Interviewer: The target is Ragulator complex protein LAMTOR5, from Otophysi: DNRLHIVASASIMEGALEQHLDDTMKNPAIVGVLCTDAQGHNLGCRGSLSDEHGGVVSVLAKQAASLTKDPTDSPTVCLESDSGNILVRTHGTITLAVHKMAS

The starting nanobody, numbered sequentially along its chain, is: AVQLQASGGGFVQPGGSLRLSCAASGFTDSSYPMGWFRQAPGKEREFVSAISSDGGSTYYADSVKGRFTISRDNSKNTVYLQMNSLRAEDTATYYCARYLTGIGFMFPDEEWYDVWGQGTQVTVSS

Folding the sequences together gives this model.
């Protein structure tokens, strides 16, 4: 579980998430961001990612986790397409998805 | 355009110290989480350390924990890596990188970093 040691535990704070989403969208390469809970409920989103993506993103992250040898090691899923890349990864009960344009 | 300038590499004997700097330019309105990676010849680039945007949270790969300290000075848009008790296996090109989001938890995978500096060489040899 080496990767969980590198994620700051205070990064998703009450009242702070909206500011973090806004800051993320300041990166001009990013066109969407979405955070969900373990059940795919939208905790906050901006841009190209919205409520309609919550369930799919959450399930995708969970299915990808079943492919690792270490059940505590959540992998990063990268979906590459003509409309850019979507990066998905779970930390604890939170799943983060970022949609960025390919360079 | 966003640019990262890594510096401070050099030659040092085992047990020695070096301080790396990563200066950022081209983004003015927010501090991003930042990381250091390294790549030895013939090996894949590996995570070394990361620091949150406000400097309040830090992380280290197990291989460097206790010997390296990451810090930042947001007034100068600069991140530092103090490397102590250097070993031959620390020999590598060191790269700094900007984390993709402003969200405070940081993944160590390269895919989550979108701007990379040119490397600075650190060579530890007797």
């Amino acid at each position: 579980d080496n990767r969980l040691h590198i994620v700051a535990s205070a990064s998703i704070m009450e009242g702070a998430l909206e500011q973090h989403l806004d800051d993320t969208m300041k990166n001009p390469a990013i066109v969407g961001v979405l955070c969900t809970d373990a059940q795919g409920h939208n905790l906050g989103c901006r841009g190209s990612l919205s409520d309609e993506h919550g369930g799919v993103v959450s399930v995708l992250a969970k299915q990808a986790a079943s492919l690792t040898k270490d059940p505590t090691d959540s992998p990063t899923v990268c979906l590459e397409s003509d409309s850019g890349n979507i990066l998905v990864r779970t930390h604890g009960t939170i799943t983060l998805a970022v949609h960025k344009m390919a360079s | 355009a966003v640019q990262l300038q890594a510096s401070g590499g050099g030659f040092v004997q085992p047990g020695g110290s070096l301080r790396l700097s990563c200066a950022a330019s081209g983004f003015t309105d927010s501090s991003y989480p930042m990381g250091w990676f390294r790549q030895a010849p013939g090996k894949e680039r590996e995570f070394v350390s990361a620091i949150s945007s406000d400097g309040g949270s830090t992380y280290y790969a197990d291989s460097v924990k206790g010997r390296f300290t990451i810090s930042r000075d947001n007034s100068k848009n600069t991140v530092y890596l103090q490397m102590n008790s250097l070993r031959a296996e620390d020999t590598a090109t060191y790269y700094c990188a900007r984390y993709l989001t402003g969200i405070g938890f940081m993944f160590p995978d390269e895919e989550w970093y979108d701007v990379w500096g040119q490397g600075t060489q650190v060579t530890v040899s007797s």

Designer: All structures and binding effects here are computed predictions, not experimental measurements.

Interviewer: What does Phe107→Met do in the binder's CDR3?

Designer: The predicted effect is negative, so the starting design remains the running best. Phe107 lies against the target's strand residues Arg89, Thr90 and His91. Methionine keeps only Arg89, and the binder shifts, bringing its Ile103 against target Leu17. A flexible chain may cover this strand less well than a flat ring.

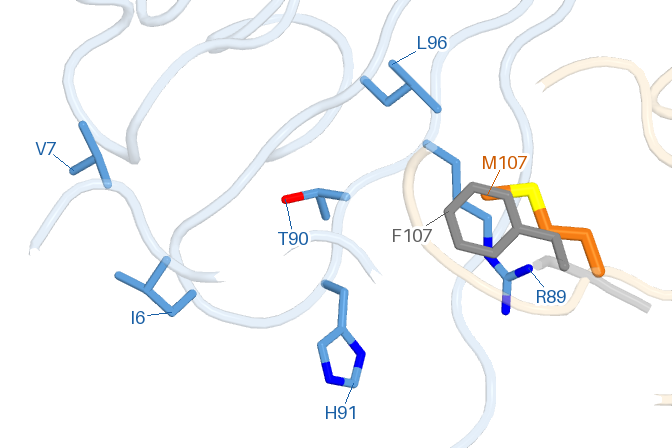
Phe107→Met, with the old side chain gray, the new one orange and target residues, including Arg89, Thr90 and His91, blue. The close-ups each come from a single predicted structure, whose polar contacts are dashed; the discussion ignores those that don't recur across predictions.

Interviewer: What about Leu100→Phe + Met106→Pro, also in CDR3?

Designer: Strongly negative, with no reliable binding pose predicted. Leu100 makes a backbone hydrogen bond with target Asn27 and rests against target Ile30 and Lys100, while Met106 only grazes target Ile6. Extra bulk or proline's restricted backbone could be responsible, but this trial cannot separate them.

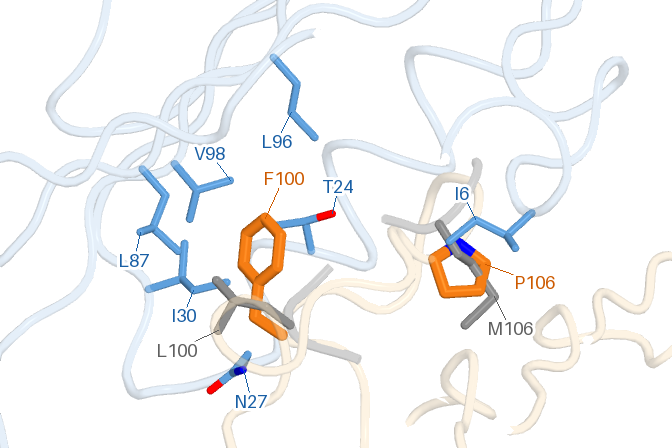
Leu100→Phe + Met106→Pro, overlaid on the earlier design's pose, near target Ile6, Asn27 and Ile30.

Interviewer: And Tyr59→Met in CDR2?

Designer: Its predicted effect is positive, and it joins the running best. The tyrosine touches target Ile6, whereas methionine finds no lasting partner. Elsewhere, binder Phe107 gains contact with target Leu96. The benefit may be indirect, since the contacts at the edited position do not explain it.

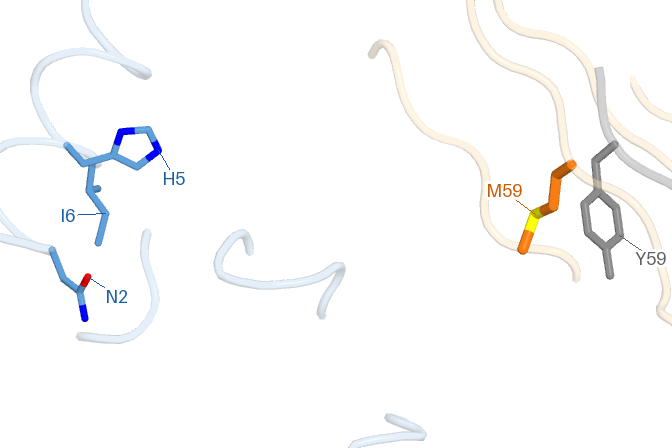
Tyr59→Met beside target Asn2, His5 and Ile6.

Interviewer: Back in CDR3, how does Phe107→Leu + Asp109→Asn fare?

Designer: The pair has a large negative predicted effect, and the binder's placement becomes uncertain. In the running best, Phe107 covers target Arg89, Thr90, His91 and Leu96, while Asp109 hydrogen-bonds to target Thr76 and forms a salt bridge with Arg89. The edits remove both a ring and a negative charge beside that arginine, and either loss could matter.

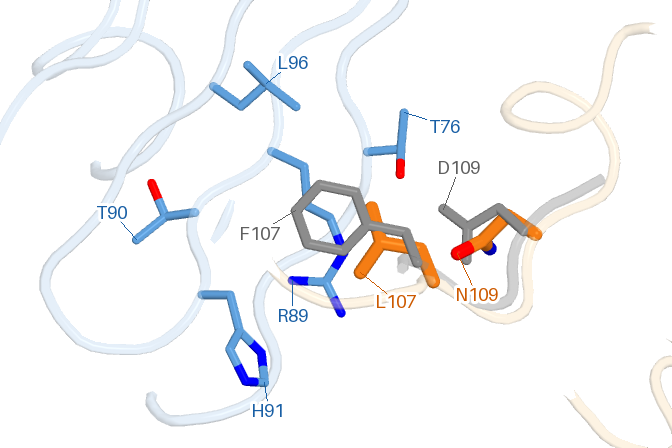
Phe107→Leu + Asp109→Asn with target Thr76, Arg89 and His91.

Interviewer: What happens with Trp112→Phe in the same loop?

Designer: The prediction is sharply negative. Trp112 hydrogen-bonds to target Thr76 and spreads over the target's strand residues Leu87, Val88, Arg89, Leu96 and Val98. Phenylalanine is still aromatic, but it is smaller and has no ring NH to donate a hydrogen bond, which may be why no dependable pose emerges.

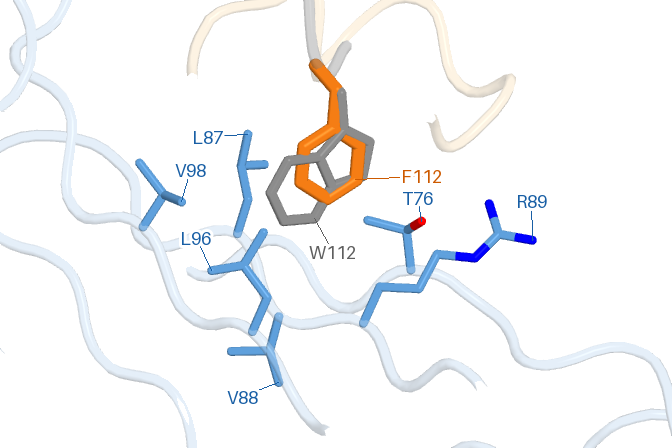
Trp112→Phe among target Thr76, Leu87, Arg89, Leu96 and Val98.

Interviewer: And Trp112→Leu?

Designer: Again the predicted effect is strongly negative, and the complex has no settled arrangement. Leucine is hydrophobic, like target Leu87, Leu96 and Val98, but it lacks tryptophan's breadth and its side chain cannot hydrogen-bond to target Thr76. Hydrophobicity alone appears insufficient.

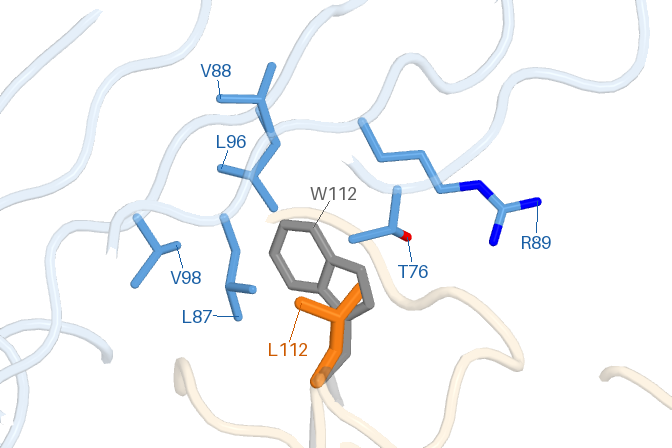
Trp112→Leu, overlaid on the earlier design's pose, with target Thr76, Leu87, Leu96 and Val98.

Interviewer: How about Ile103→Tyr + Pro108→Glu, both in CDR3?

Designer: Together they are predicted to be strongly negative, leaving no trustworthy pose. Ile103 sits between the target's helical His20 and strand residue Leu96, and Pro108 just brushes target Arg89. Tyrosine may push a hydroxyl into nonpolar surroundings, or replacing proline may loosen the loop. Neither edit can be singled out.

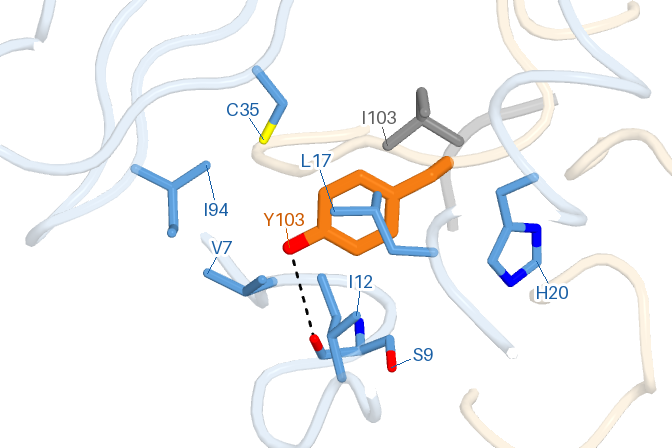
Ile103→Tyr near target Leu17, His20, Cys35 and Ile94.

Interviewer: What comes of the CDR3 pair Gly102→Arg + Phe107→Asp?

Designer: The predicted effect is roughly neutral, so the running best stays. Gly102 makes backbone hydrogen bonds with target His20 and Thr24; arginine instead leans on His20 and forms a salt bridge with target Asp23. Asp107 gives up the ring's wider contacts but pairs with the charge of target Arg89.

The pose moves, and binder Asp109 loses its bonds to target Thr76 and Arg89. Meanwhile, binder Thr101 gains a hydrogen bond to target Thr24, and binder Ile103 and Glu111 reach target Leu17 and Leu87, respectively. Gains and losses seem to cancel.

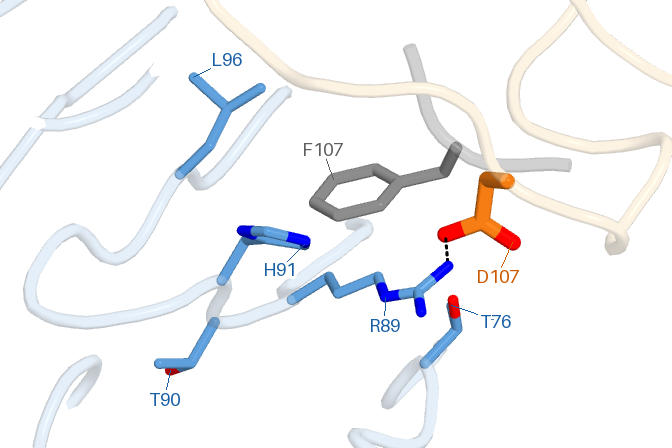
Phe107→Asp with target Thr76, Arg89, Thr90 and His91.

Interviewer: And Asp114→Asn, toward the end of CDR3?

Designer: That comes out negative in the prediction. Both side chains hydrogen-bond to Asn27 in a target loop, so the contacts do not account for the difference. The lost charge might matter, perhaps through longer-range attraction to target Lys100.

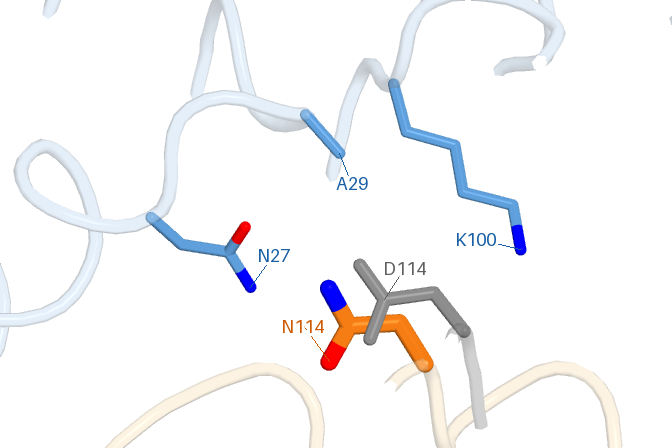
Asp114→Asn beside target Asn27, Ala29 and Lys100.

Interviewer: What does Leu100→Phe do by itself?

Designer: It has a large negative predicted effect, even without the proline edit. Leucine fits against target Ile30 and Lys100, whereas the phenylalanine variant cannot be placed reliably. This spot probably accommodates a branched aliphatic chain better than a bulky, rigid ring.

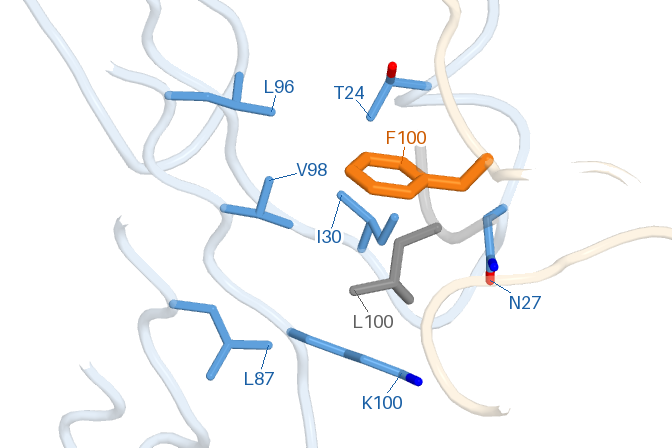
Leu100→Phe among target Asn27, Ile30, Val98 and Lys100.

Interviewer: How does Trp112→Asn compare with the running best?

Designer: The computed effect is heavily negative, with no convincing pose. Asparagine can donate a hydrogen bond, but it offers little surface for the target's Leu87, Leu96 and Val98. Taken with phenylalanine and leucine, it suggests that this site needs tryptophan's broad ring, possibly together with its bond to target Thr76.

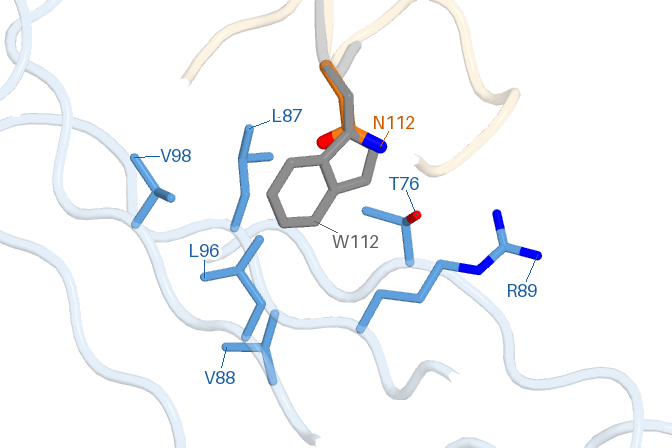
Trp112→Asn, overlaid on the earlier design's pose, near target Thr76, Leu87 and Val98.

Interviewer: What about Phe105→Ser, in the middle of CDR3?

Designer: Here the predicted effect is negative. Phe105 nestles against the target's strand residues His91, Ile94 and Leu96, while serine merely skims His91. Binder Phe107 also loses target Thr90 and Leu96. Along the target helix, binder Thr101 replaces Gly102 in bonding to target Thr24, and binder Ile103 reaches target Leu21, apparently too little to offset the lost hydrophobic cover.

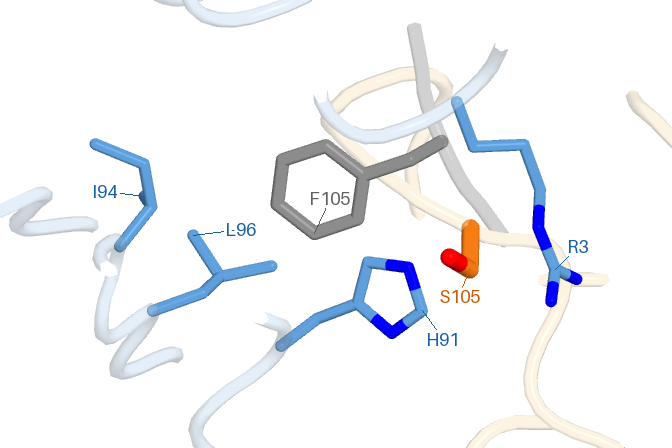
Phe105→Ser with target His91, Ile94 and Leu96.

Interviewer: And Leu100→Thr?

Designer: A negative effect is predicted. The shorter, more polar threonine only brushes target Thr24, Asn27, Ile30 and Lys100, and the backbone hydrogen bond with Asn27 disappears. Binder Glu111 gains contact with target Leu87 and a backbone hydrogen bond with target Lys100, but binder Ile103 loses target Leu96. With phenylalanine also disfavored, leucine's size and shape seem well matched here.

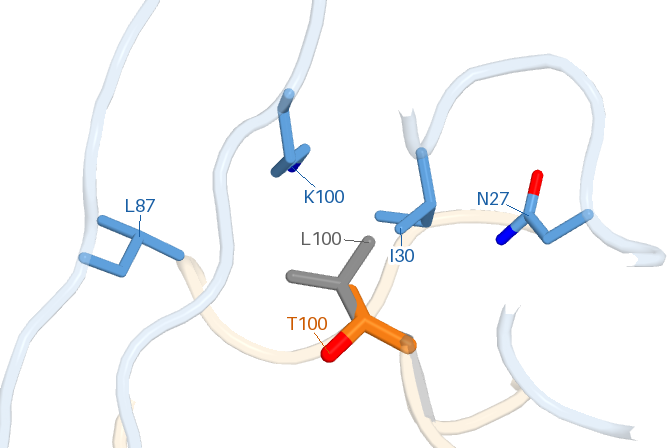
Leu100→Thr beside target Asn27, Ile30, Leu87 and Lys100.

Interviewer: What follows from Ile103→Phe?

Designer: The predicted effect is positive, and the running best now carries it alongside Met59. Phenylalanine keeps isoleucine's contacts with target His20 and Leu96 and adds Leu17 and Leu21 on the target helix. It appears to fill a hydrophobic space between helix and strand more completely. The earlier tyrosine variant may therefore suffer from its hydroxyl or the accompanying Pro108→Glu, rather than from the ring.

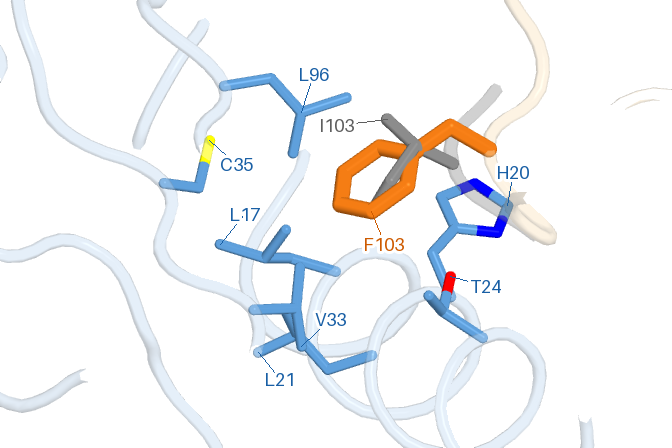
Ile103→Phe among target Leu17, His20, Leu21 and Leu96.

Interviewer: How about Asp29→Phe + Gly104→Asp, in CDR1 and CDR3 respectively?

Designer: This pair is positive in the prediction, and both edits enter the running best. Asp29 only grazes target Lys26, and phenylalanine there has no consistent partner. Binder position 104 stays in faint contact with target His20. The new interactions come from binder Ser31, which meets target Asp23 and hydrogen-bonds to Lys26. CDR1 may settle differently against the helix, but neither edit can take the credit alone.

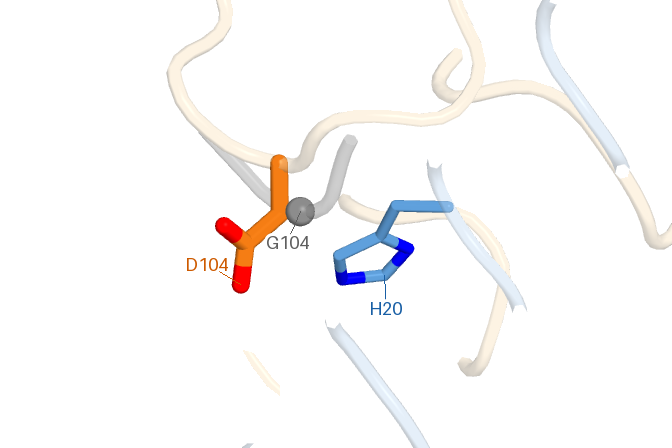
Gly104→Asp beside target His20.

Interviewer: And Phe103→Leu + Asp114→Leu?

Designer: Their predicted effect is strongly negative, so neither is kept. Leu103 retains target His20 and Leu96 but loses the ring's contacts with target Leu17, Leu21 and Cys35. Leu114 touches target Asn27 without aspartate's hydrogen bond.

Binder Ser31 also loses its bond to target Lys26, and binder Tyr32 leaves target Asn27 to bond with the backbone of target Asp23. Binder Glu111 gains a backbone hydrogen bond with target Lys100. Both thinner packing and lost polar contacts could contribute to the decline.

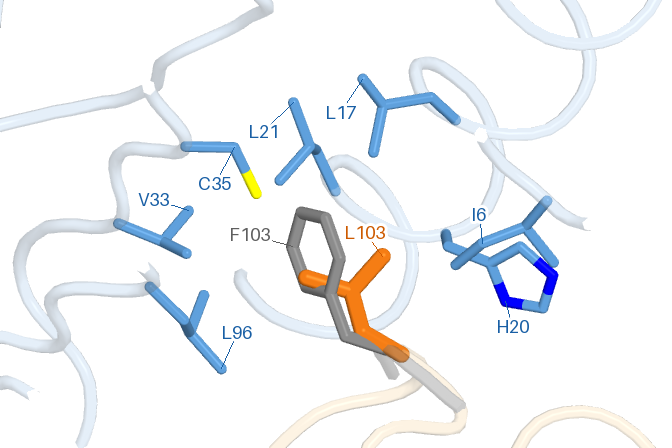
Phe103→Leu with target Leu17, His20, Leu21, Cys35 and Leu96.

Interviewer: Which design ranks highest overall?

Designer: The one carrying Asp29→Phe + Tyr59→Met + Ile103→Phe + Gly104→Asp. Against the start, the combined predicted effect is strongly positive, and the interface is modelled with confidence.

Its sequence is: AVQLQASGGGFVQPGGSLRLSCAASGFTFSSYPMGWFRQAPGKEREFVSAISSDGGSTMYADSVKGRFTISRDNSKNTVYLQMNSLRAEDTATYYCARYLTGFDFMFPDEEWYDVWGQGTQVTVSS

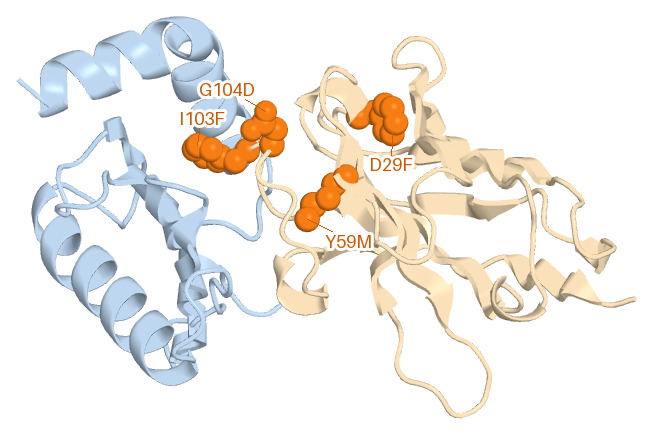
The whole final complex, with the target pale blue, the binder pale orange and side chains that differ from the start as orange spheres.

Interviewer: So what does this target want from a binder?

Designer: The predictions favor a CDR3 that lays well-fitted hydrophobic side chains across the target's helix and strands. That means tryptophan at binder position 112, covering target Leu87, Arg89, Leu96 and Val98 while bonding to Thr76. It also means phenylalanine at 103 against target Leu17, His20 and Leu21, phenylalanines at 105 and 107 around target His91, and leucine at 100 beside target Ile30.

Polar contacts surround this core. Binder Asp109 pairs with target Thr76 and Arg89, binder Asp114 and Tyr32 with target Asn27, and binder Ser31 and the Gly102 backbone with the target helix. Binder Met59 and the Phe29 and Asp104 pair are favored too, though they make little direct contact.

The predictions argue against shrinking the binder's Trp112 or Phe105, making Leu100 aromatic or small and polar, and removing the charge of Asp114. Aliphatic replacements for Phe103 and Phe107 also look unfavorable. Introducing Arg102 and Asp107 together only breaks even, so new salt bridges should be weighed against the contacts they displace.